Scientist: The target is 8-oxo-dGTP diphosphatase from Candidatus Pelagibacterales, and the binder is a nanobody. These are the starting sequences.
Target: MKIIYVSSCLLKKSNKVLITSRPKGKFLSGFWELPGGKLFNNESFEDCAVRELYEEIGVNINKTDLKNIDLITHRYKKNIIVMMIYLVEYWSGKIKLKEKQQLNWINAKQTKQFNFLPGSQMVFDRIYENYYKFFK
Starting nanobody: QVQLQESGGGLVQPGGSLRLSCTASESLSSIDLMGWYRQISGKERELVARIWIKLDYIDYSDSVKGRFTITRDNTKNTVYLQMNSLKRGDTAVYYCNAKFERGGLLQEIWGQGTQVTVSS
How does the starting design sit?

Colleague: Mostly on loops, through all three CDRs. In CDR2, the binder's Trp52, Lys54, Leu55 and Tyr57 cover a largely greasy surface that includes the target's Phe27, Leu28, Tyr76 and Pro118. Tyr57 also hydrogen-bonds to the target's His74, while the binder's Arg50 forms a salt bridge with the target's Asp125. In CDR1, Asp32 lies against the target's Phe31. In CDR3, Lys99 and Leu106 touch the target's Asn115, and Glu101 hydrogen-bonds around Ser29 and Gly30. One awkward spot is the binder's Asp59, close to Asp125 with the same charge.

Scientist: How far can we trust that picture?

Colleague: Both the structures and the rankings are a model's computed judgments of the interface, not laboratory measurements, so real binding remains unknown.

Scientist: Take the double edit Y57D and K99N, in CDR2 and CDR3. What happens?

Colleague: It is predicted to destabilize the complex severely, so the starting design remains the best design so far. Tyr57 had been lying against the target's His74, Tyr76, Pro118 and Met122, and Lys99 against Asn115. With both edits in, the model no longer settles on a reliable placement, so the new contacts can't be read. A small, charged aspartate probably can't replace a broad aromatic ring on that surface, though K99N may share the blame.

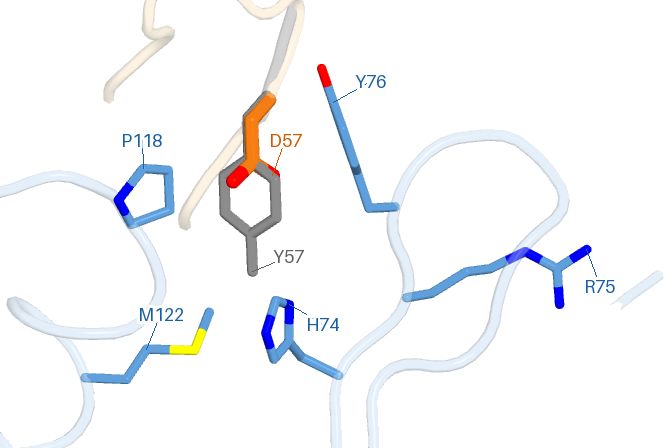
Close-up of Y57D laid onto the earlier design's pose, with the old side chain in gray, the new one in orange and target residues including His74, Tyr76, Pro118 and Met122 in blue. Each close-up shows one of several predicted models, with close polar atoms joined by dashes; the discussion ignores those that don't recur across predictions.

Scientist: Next, D32H in CDR1 together with K99R in CDR3, again on the starting design.

Colleague: This pair outperforms the starting design in silico and becomes the best design so far. Asp32 only rested on the target's Phe31; His32 keeps that contact and adds a side-chain hydrogen bond to the backbone of Ser29. Arg99 gives up the lysine's contact with Asn115 but hydrogen-bonds to the backbone of Lys112 and Phe114. Lys54 loses its contacts with Phe27 and Leu28, so the gain isn't free. The new polar contacts plausibly outweigh that loss, but the two edits can't be separated.

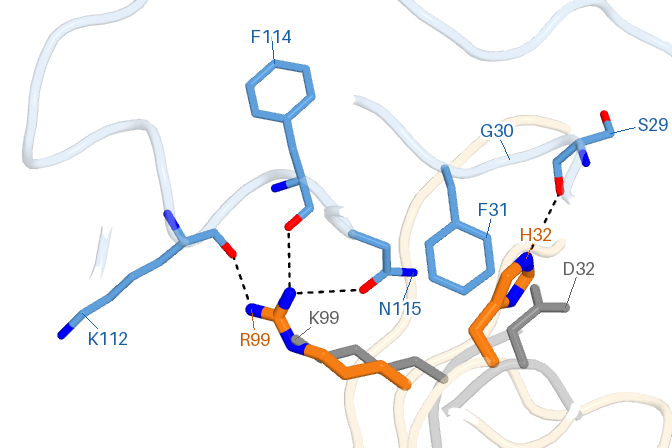
Close-up of D32H and K99R, with the target's Ser29, Gly30, Phe31, Lys112, Phe114 and Asn115.

Scientist: What if H32F and F100Y go into that design, one in CDR1 and one in CDR3?

Colleague: The double edit underperforms in silico, and the best design so far is unchanged. Phe32 lies against the target's Gly30, Phe31 and Asn115, but the hydrogen bond from His32 to the Ser29 backbone is gone. The binder's Leu33 also loses touch with Phe31. Residue 100 had only a marginal contact with Asn115, and Tyr100 holds nothing steadily. Phenylalanine's lack of a polar group may matter here, with F100Y a possible contributor.

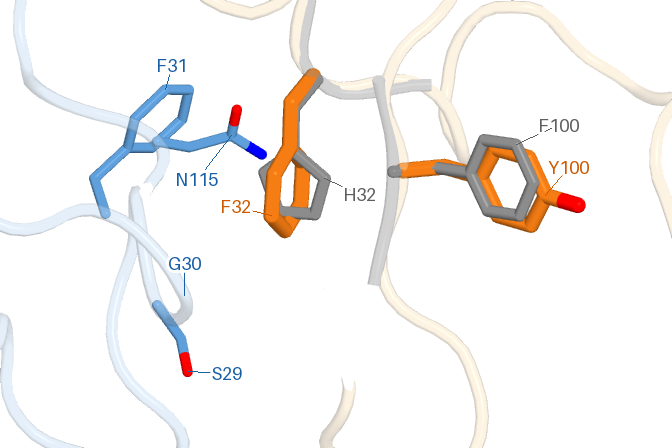
Close-up of H32F and F100Y, with the target's Ser29, Gly30, Phe31 and Asn115.

Scientist: And Y57I with E101K?

Colleague: That design is predicted to destabilize the complex by a wide margin, so it isn't carried forward. Tyr57 in CDR2 was supplying its hydrogen bond to His74 and its broad contact with Tyr76, Pro118 and Met122. Glu101 in CDR3 only grazed Ser29 and Gly30. The model finds no dependable placement for the pair. Isoleucine is greasy but has neither a ring nor a hydroxyl, which may be costly, while E101K reverses a charge at the same time.

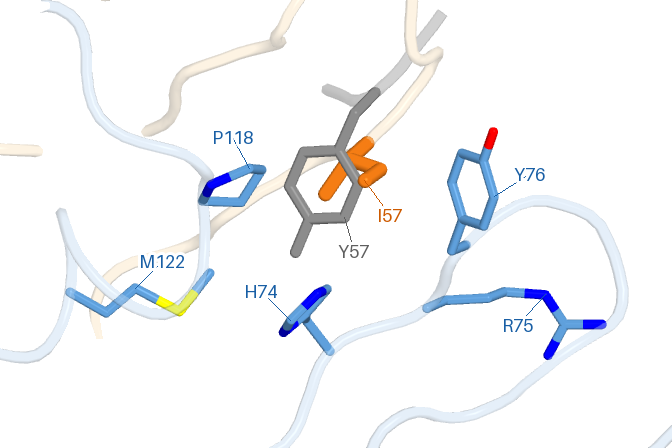
Close-up of Y57I, with the target's His74, Arg75, Tyr76, Pro118 and Met122.

Scientist: Now a single edit in CDR3, L106F. How does it fare?

Colleague: It outperforms its parent in silico and is the new best design so far. Leu106 sat against the target's Gln113 and Phe114; Phe106 keeps both and reaches Asn115 as well. Nearby, the backbone of the binder's Phe100 gains a hydrogen bond to Asn115. The larger aromatic side chain probably covers this loop more fully.

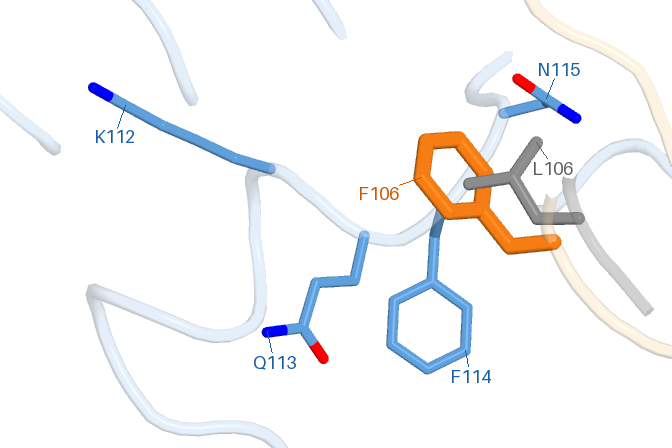
Close-up of L106F, with the target's Lys112, Gln113, Phe114 and Asn115.

Scientist: What does L33G with R50S do to that design?

Colleague: The complex is predicted to be strongly destabilized, and the L106F design stays in front. Leu33 in CDR1 was touching the target's Phe31 and Asn115, and Arg50 in CDR2 was holding its salt bridge with Asp125. After the edits, no placement is reliable enough to read. Glycine has no side chain to offer Phe31 and serine has no charge for Asp125, so either loss could contribute.

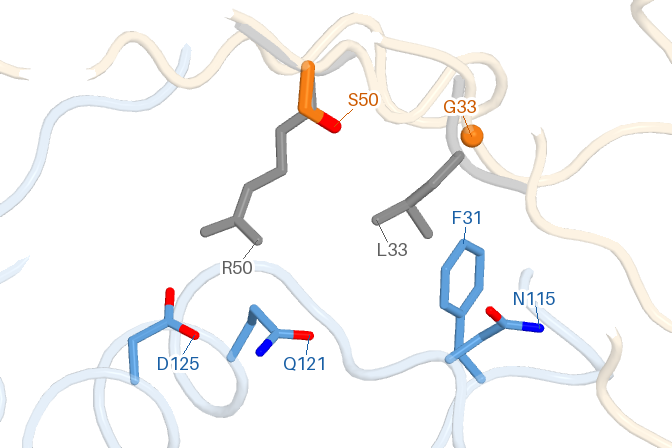
Close-up of L33G and R50S laid onto the earlier design's pose, with the target's Phe31, Asn115, Gln121 and Asp125.

Scientist: Then R50H by itself?

Colleague: It underperforms in silico, though the drop isn't among the large ones, and the best design so far stands. Arg50's salt bridge with the target's Asp125 disappears, and His50 makes no lasting contact with the target. The backbone hydrogen bond from Phe100 to Asn115 goes too. Histidine is shorter and often uncharged, which probably makes it a poor partner for Asp125.

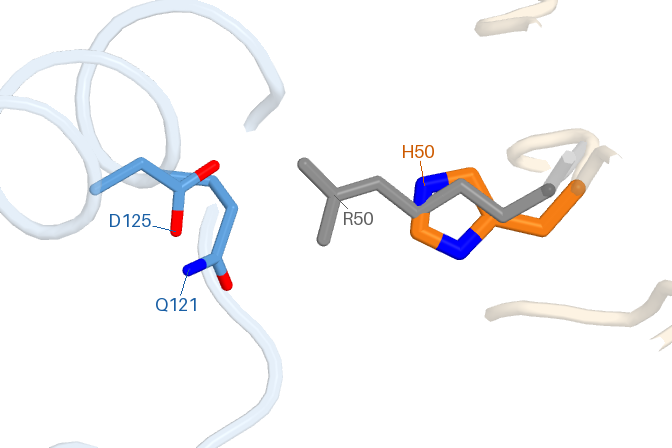
Close-up of R50H, with the target's Gln121 and Asp125.

Scientist: How about L33I and F100I together?

Colleague: This design is predicted to stabilize the complex relative to its parent, and it takes over as the best design so far. The edited positions themselves look no richer: Ile33 keeps Phe31 but drops Asn115, and Ile100 loses the backbone hydrogen bond, only grazing Asn115. The gains are in their neighbors. The binder's Arg50 now also touches Gln121, Arg99 hydrogen-bonds to Asn115, and Glu101 rests on Gly30. Those contacts may account for the improvement, but neither edit can claim it alone.

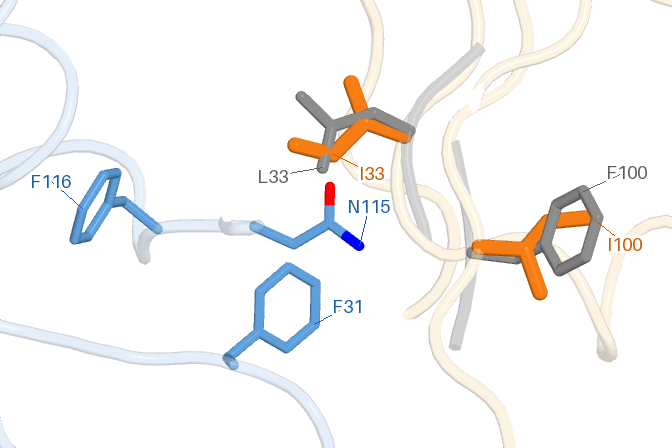
Close-up of L33I and F100I, with the target's Phe31, Asn115 and Phe116.

Scientist: D56T, in CDR2?

Colleague: It performs about level with its parent in silico, so the best design so far doesn't change. Neither Asp56 nor Thr56 has a steady contact with the target. A position facing away from the interface would be expected to tolerate such a change.

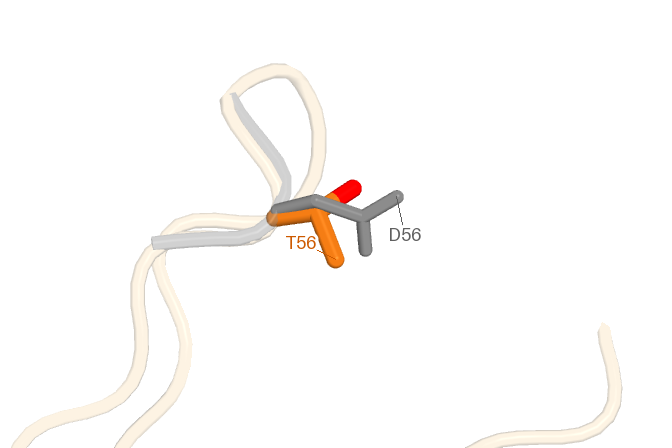
Close-up of D56T, where no target residue is close enough to be drawn.

Scientist: And H32Q, back in CDR1?

Colleague: Predicted stability is essentially unchanged, and His32 stays in the best design so far. Gln32 still lies against the target's Phe31 and Asn115, but it loses Gly30 and the hydrogen bond to the Ser29 backbone. In exchange, the binder's Ile33 picks up Asn115. That new contact may offset the loss, which suggests the Ser29 bond is useful rather than essential.

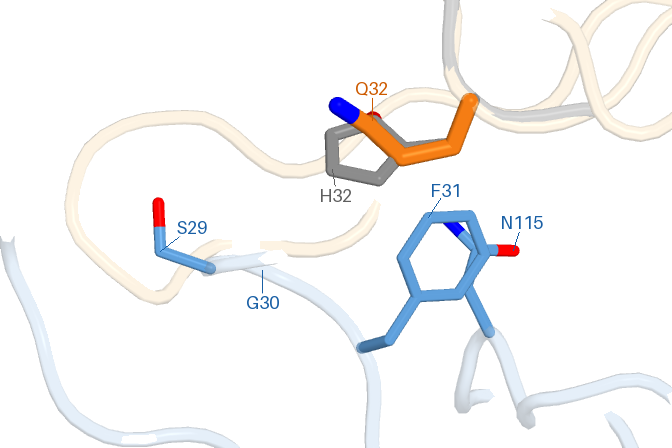
Close-up of H32Q, with the target's Ser29, Gly30, Phe31 and Asn115.

Scientist: What about I33N, one residue along?

Colleague: That single edit is predicted to destabilize the complex heavily, and Ile33 is kept. Ile33 rests on the target's Phe31; Asn33 has no steady contact at all. The damage spreads, too: His32 loses its hydrogen bond to Ser29 and its contact with Gly30, and Arg50 lets go of Gln121. A polar side chain is probably a poor match for the greasy face of Phe31.

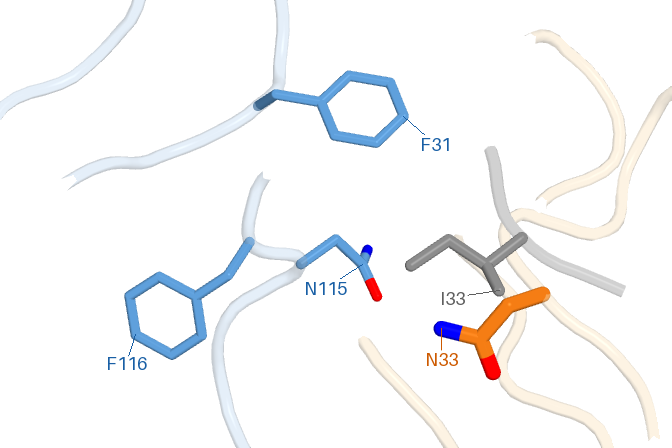
Close-up of I33N, with the target's Phe31, Asn115 and Phe116.

Scientist: F106N, in CDR3?

Colleague: In silico it neither outperforms nor underperforms to any real degree, so Phe106 remains. On contacts alone, that is surprising. Asn106 still touches Gln113 and Asn115, adds Phe114, and gains hydrogen bonds to Lys112 and Gln113. The binder's Ile100 and Gly104 also gain backbone hydrogen bonds, to the target's Asn115 and Trp32, and Leu105 reaches Phe114. The contacts don't explain why all this brings no predicted benefit.

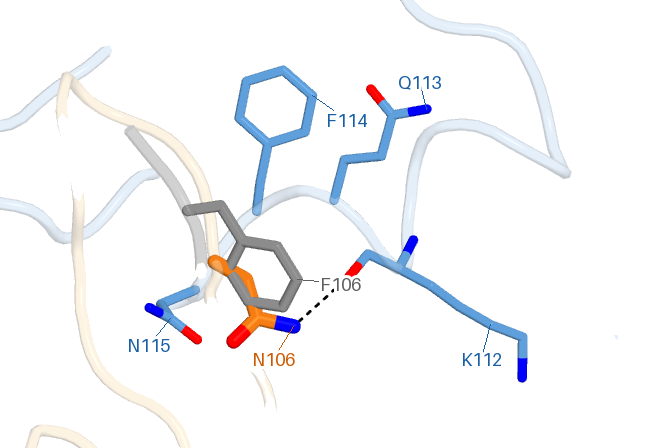
Close-up of F106N, with the target's Lys112, Gln113, Phe114 and Asn115.

Scientist: What does R99Y do on its own?

Colleague: It is predicted to destabilize the complex drastically, so Arg99 stays. That arginine in CDR3 hydrogen-bonds to the backbone of the target's Lys112 and Phe114, and to Asn115. With Tyr99, the model can't place the binder dependably. Tyrosine has a single hydroxyl and no positive charge, so it probably can't stand in for arginine's several polar contacts.

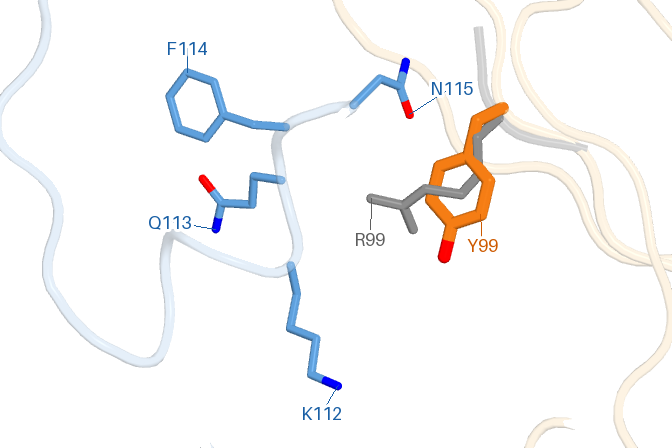
Close-up of R99Y laid onto the earlier design's pose, with the target's Lys112, Gln113, Phe114 and Asn115.

Scientist: And L55Y with Y57F, both in CDR2?

Colleague: The pair underperforms badly in silico, and the best design so far holds. Yet most contacts survive. Tyr55 keeps Leu28, Tyr76, Pro118 and the backbone hydrogen bond to Tyr76, and even adds Leu117. Phe57 still covers His74, Tyr76, Pro118 and Met122. The one listed loss is residue 57's hydrogen bond to His74, since phenylalanine lacks the hydroxyl. That may matter, but it hardly seems enough to explain so large a drop, and L55Y could be contributing.

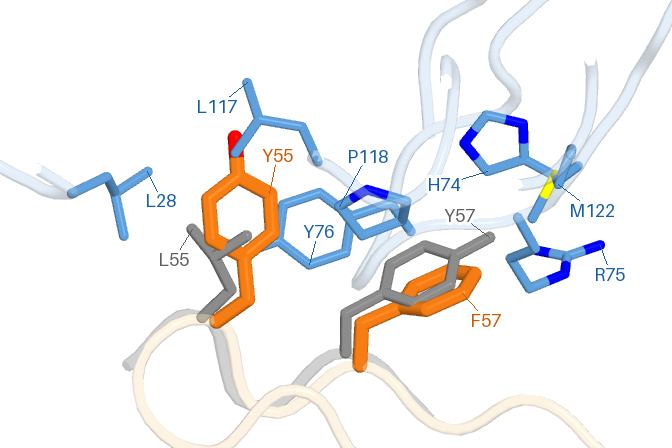
Close-up of L55Y and Y57F, with target residues including Leu28, His74, Tyr76, Leu117, Pro118 and Met122.

Scientist: The same two positions again, this time as L55E and Y57I?

Colleague: Once more the complex is predicted to be much less stable, and nothing is carried forward. Leu55 had been against the target's Leu28, Tyr76 and Pro118, with Tyr57 beside it. Now no trustworthy placement emerges. Glutamate puts a charge where the surroundings are mostly greasy, and isoleucine lacks tyrosine's hydroxyl, so both edits are plausible culprits.

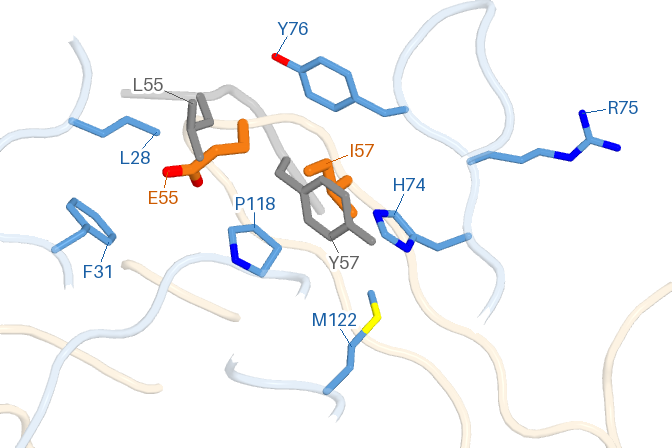
Close-up of L55E and Y57I, with target residues including Leu28, Phe31, His74, Tyr76, Pro118 and Met122.

Scientist: Then I33V and R50L?

Colleague: This design falls far behind its parent in silico, so Ile33 and Arg50 both stay. Ile33 was touching the target's Phe31, while Arg50 held Asp125 and rested on Gln121. The edited complex has no placement worth interpreting. Valine is only a little smaller than isoleucine, whereas leucine gives up the charge facing Asp125, so R50L is the likelier problem, though this pair can't prove it.

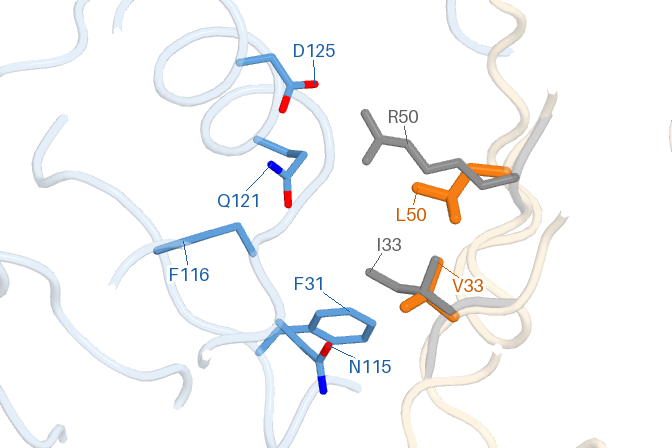
Close-up of I33V and R50L laid onto the earlier design's pose, with the target's Phe31, Asn115, Phe116, Gln121 and Asp125.

Scientist: R99I with F106L, in CDR3?

Colleague: A large predicted destabilization, so the best design so far is still the one with L33I and F100I. Arg99's hydrogen bonds to Lys112, Phe114 and Asn115 are at stake, along with Phe106's contacts with Gln113 and Asn115, and the model offers no reliable new pose. Isoleucine can't form arginine's side-chain hydrogen bonds. Leu106 was present in earlier designs that did hold together, so suspicion leans toward R99I.

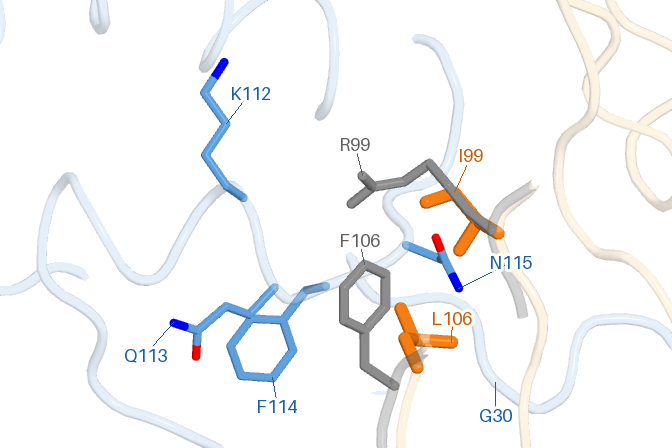
Close-up of R99I and F106L laid onto the earlier design's pose, with the target's Gly30, Lys112, Gln113, Phe114 and Asn115.

Scientist: And L55F combined with R99Y?

Colleague: It underperforms by a wide margin in silico and is not kept. Here the binder sits differently on the target. Phe55 touches His74, Tyr76 and Pro118 but loses Leu28 and the backbone hydrogen bond to Tyr76. Tyr99 lies against Phe31 instead of bonding to Lys112, Phe114 and Asn115. R99Y was already very damaging alone, so it may well drive this result; what L55F adds is unclear.

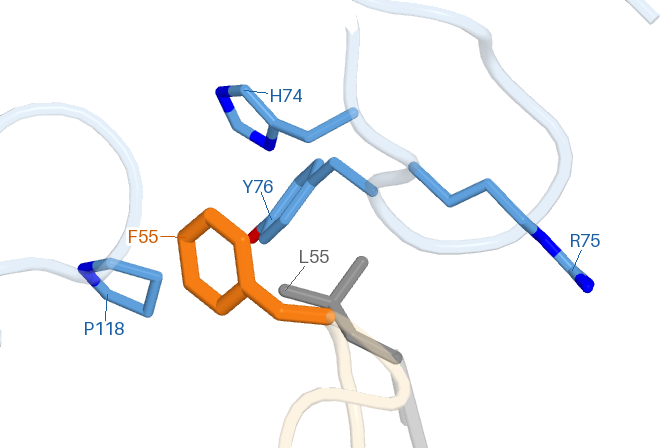
Close-up of L55F, with the old binder laid onto the new pose and the target's His74, Arg75, Tyr76 and Pro118.

Scientist: Which design stands as the overall best, then?

Colleague: The one carrying D32H, K99R, L106F, L33I and F100I. It outperforms the starting design by a wide margin in silico, with a confidently predicted interface.
Final nanobody: QVQLQESGGGLVQPGGSLRLSCTASESLSSIHIMGWYRQISGKERELVARIWIKLDYIDYSDSVKGRFTITRDNTKNTVYLQMNSLKRGDTAVYYCNARIERGGLFQEIWGQGTQVTVSS

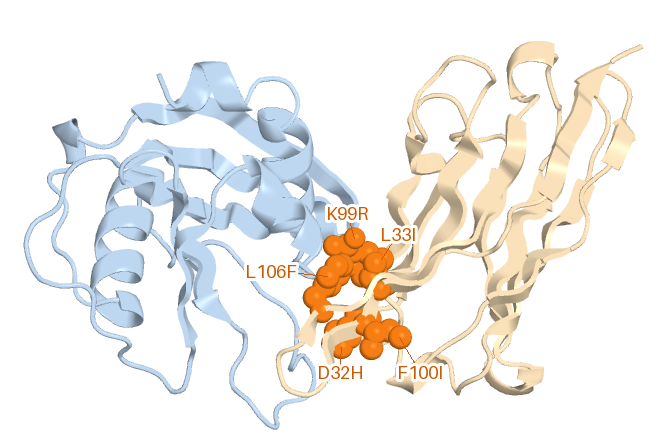
The whole final complex, with the target in pale blue, the binder in pale orange and the side chains that differ from the start as orange spheres.

Scientist: So what does this target want from a binder?

Colleague: The predictions favor a greasy, partly aromatic center with well-placed polar contacts around it. At binder position 99, they favor arginine, which bonds to the target's Lys112, Phe114 and Asn115; tyrosine alone is very costly. At position 50, arginine suits Asp125, and even histidine is a step down. Position 33 needs a greasy side chain against Phe31: isoleucine and leucine both serve, while asparagine fails badly.

At position 57, tyrosine looks best for covering Tyr76, Pro118 and Met122 while bonding to His74. Aspartate, isoleucine and phenylalanine all appear in much weaker designs, but always beside a second edit. Leucine at 55 carries the same caveat.

Other positions are more forgiving. At 106, phenylalanine improves on leucine, yet asparagine does about as well. At 32, histidine and glutamine are nearly equal, and phenylalanine looks less suitable, though it was only seen alongside F100Y. Position 56 makes no steady contact, so it offers little leverage.

What to avoid, on these predictions, is removing the positive charge facing Asp125, replacing Arg99, or putting a polar side chain against Phe31.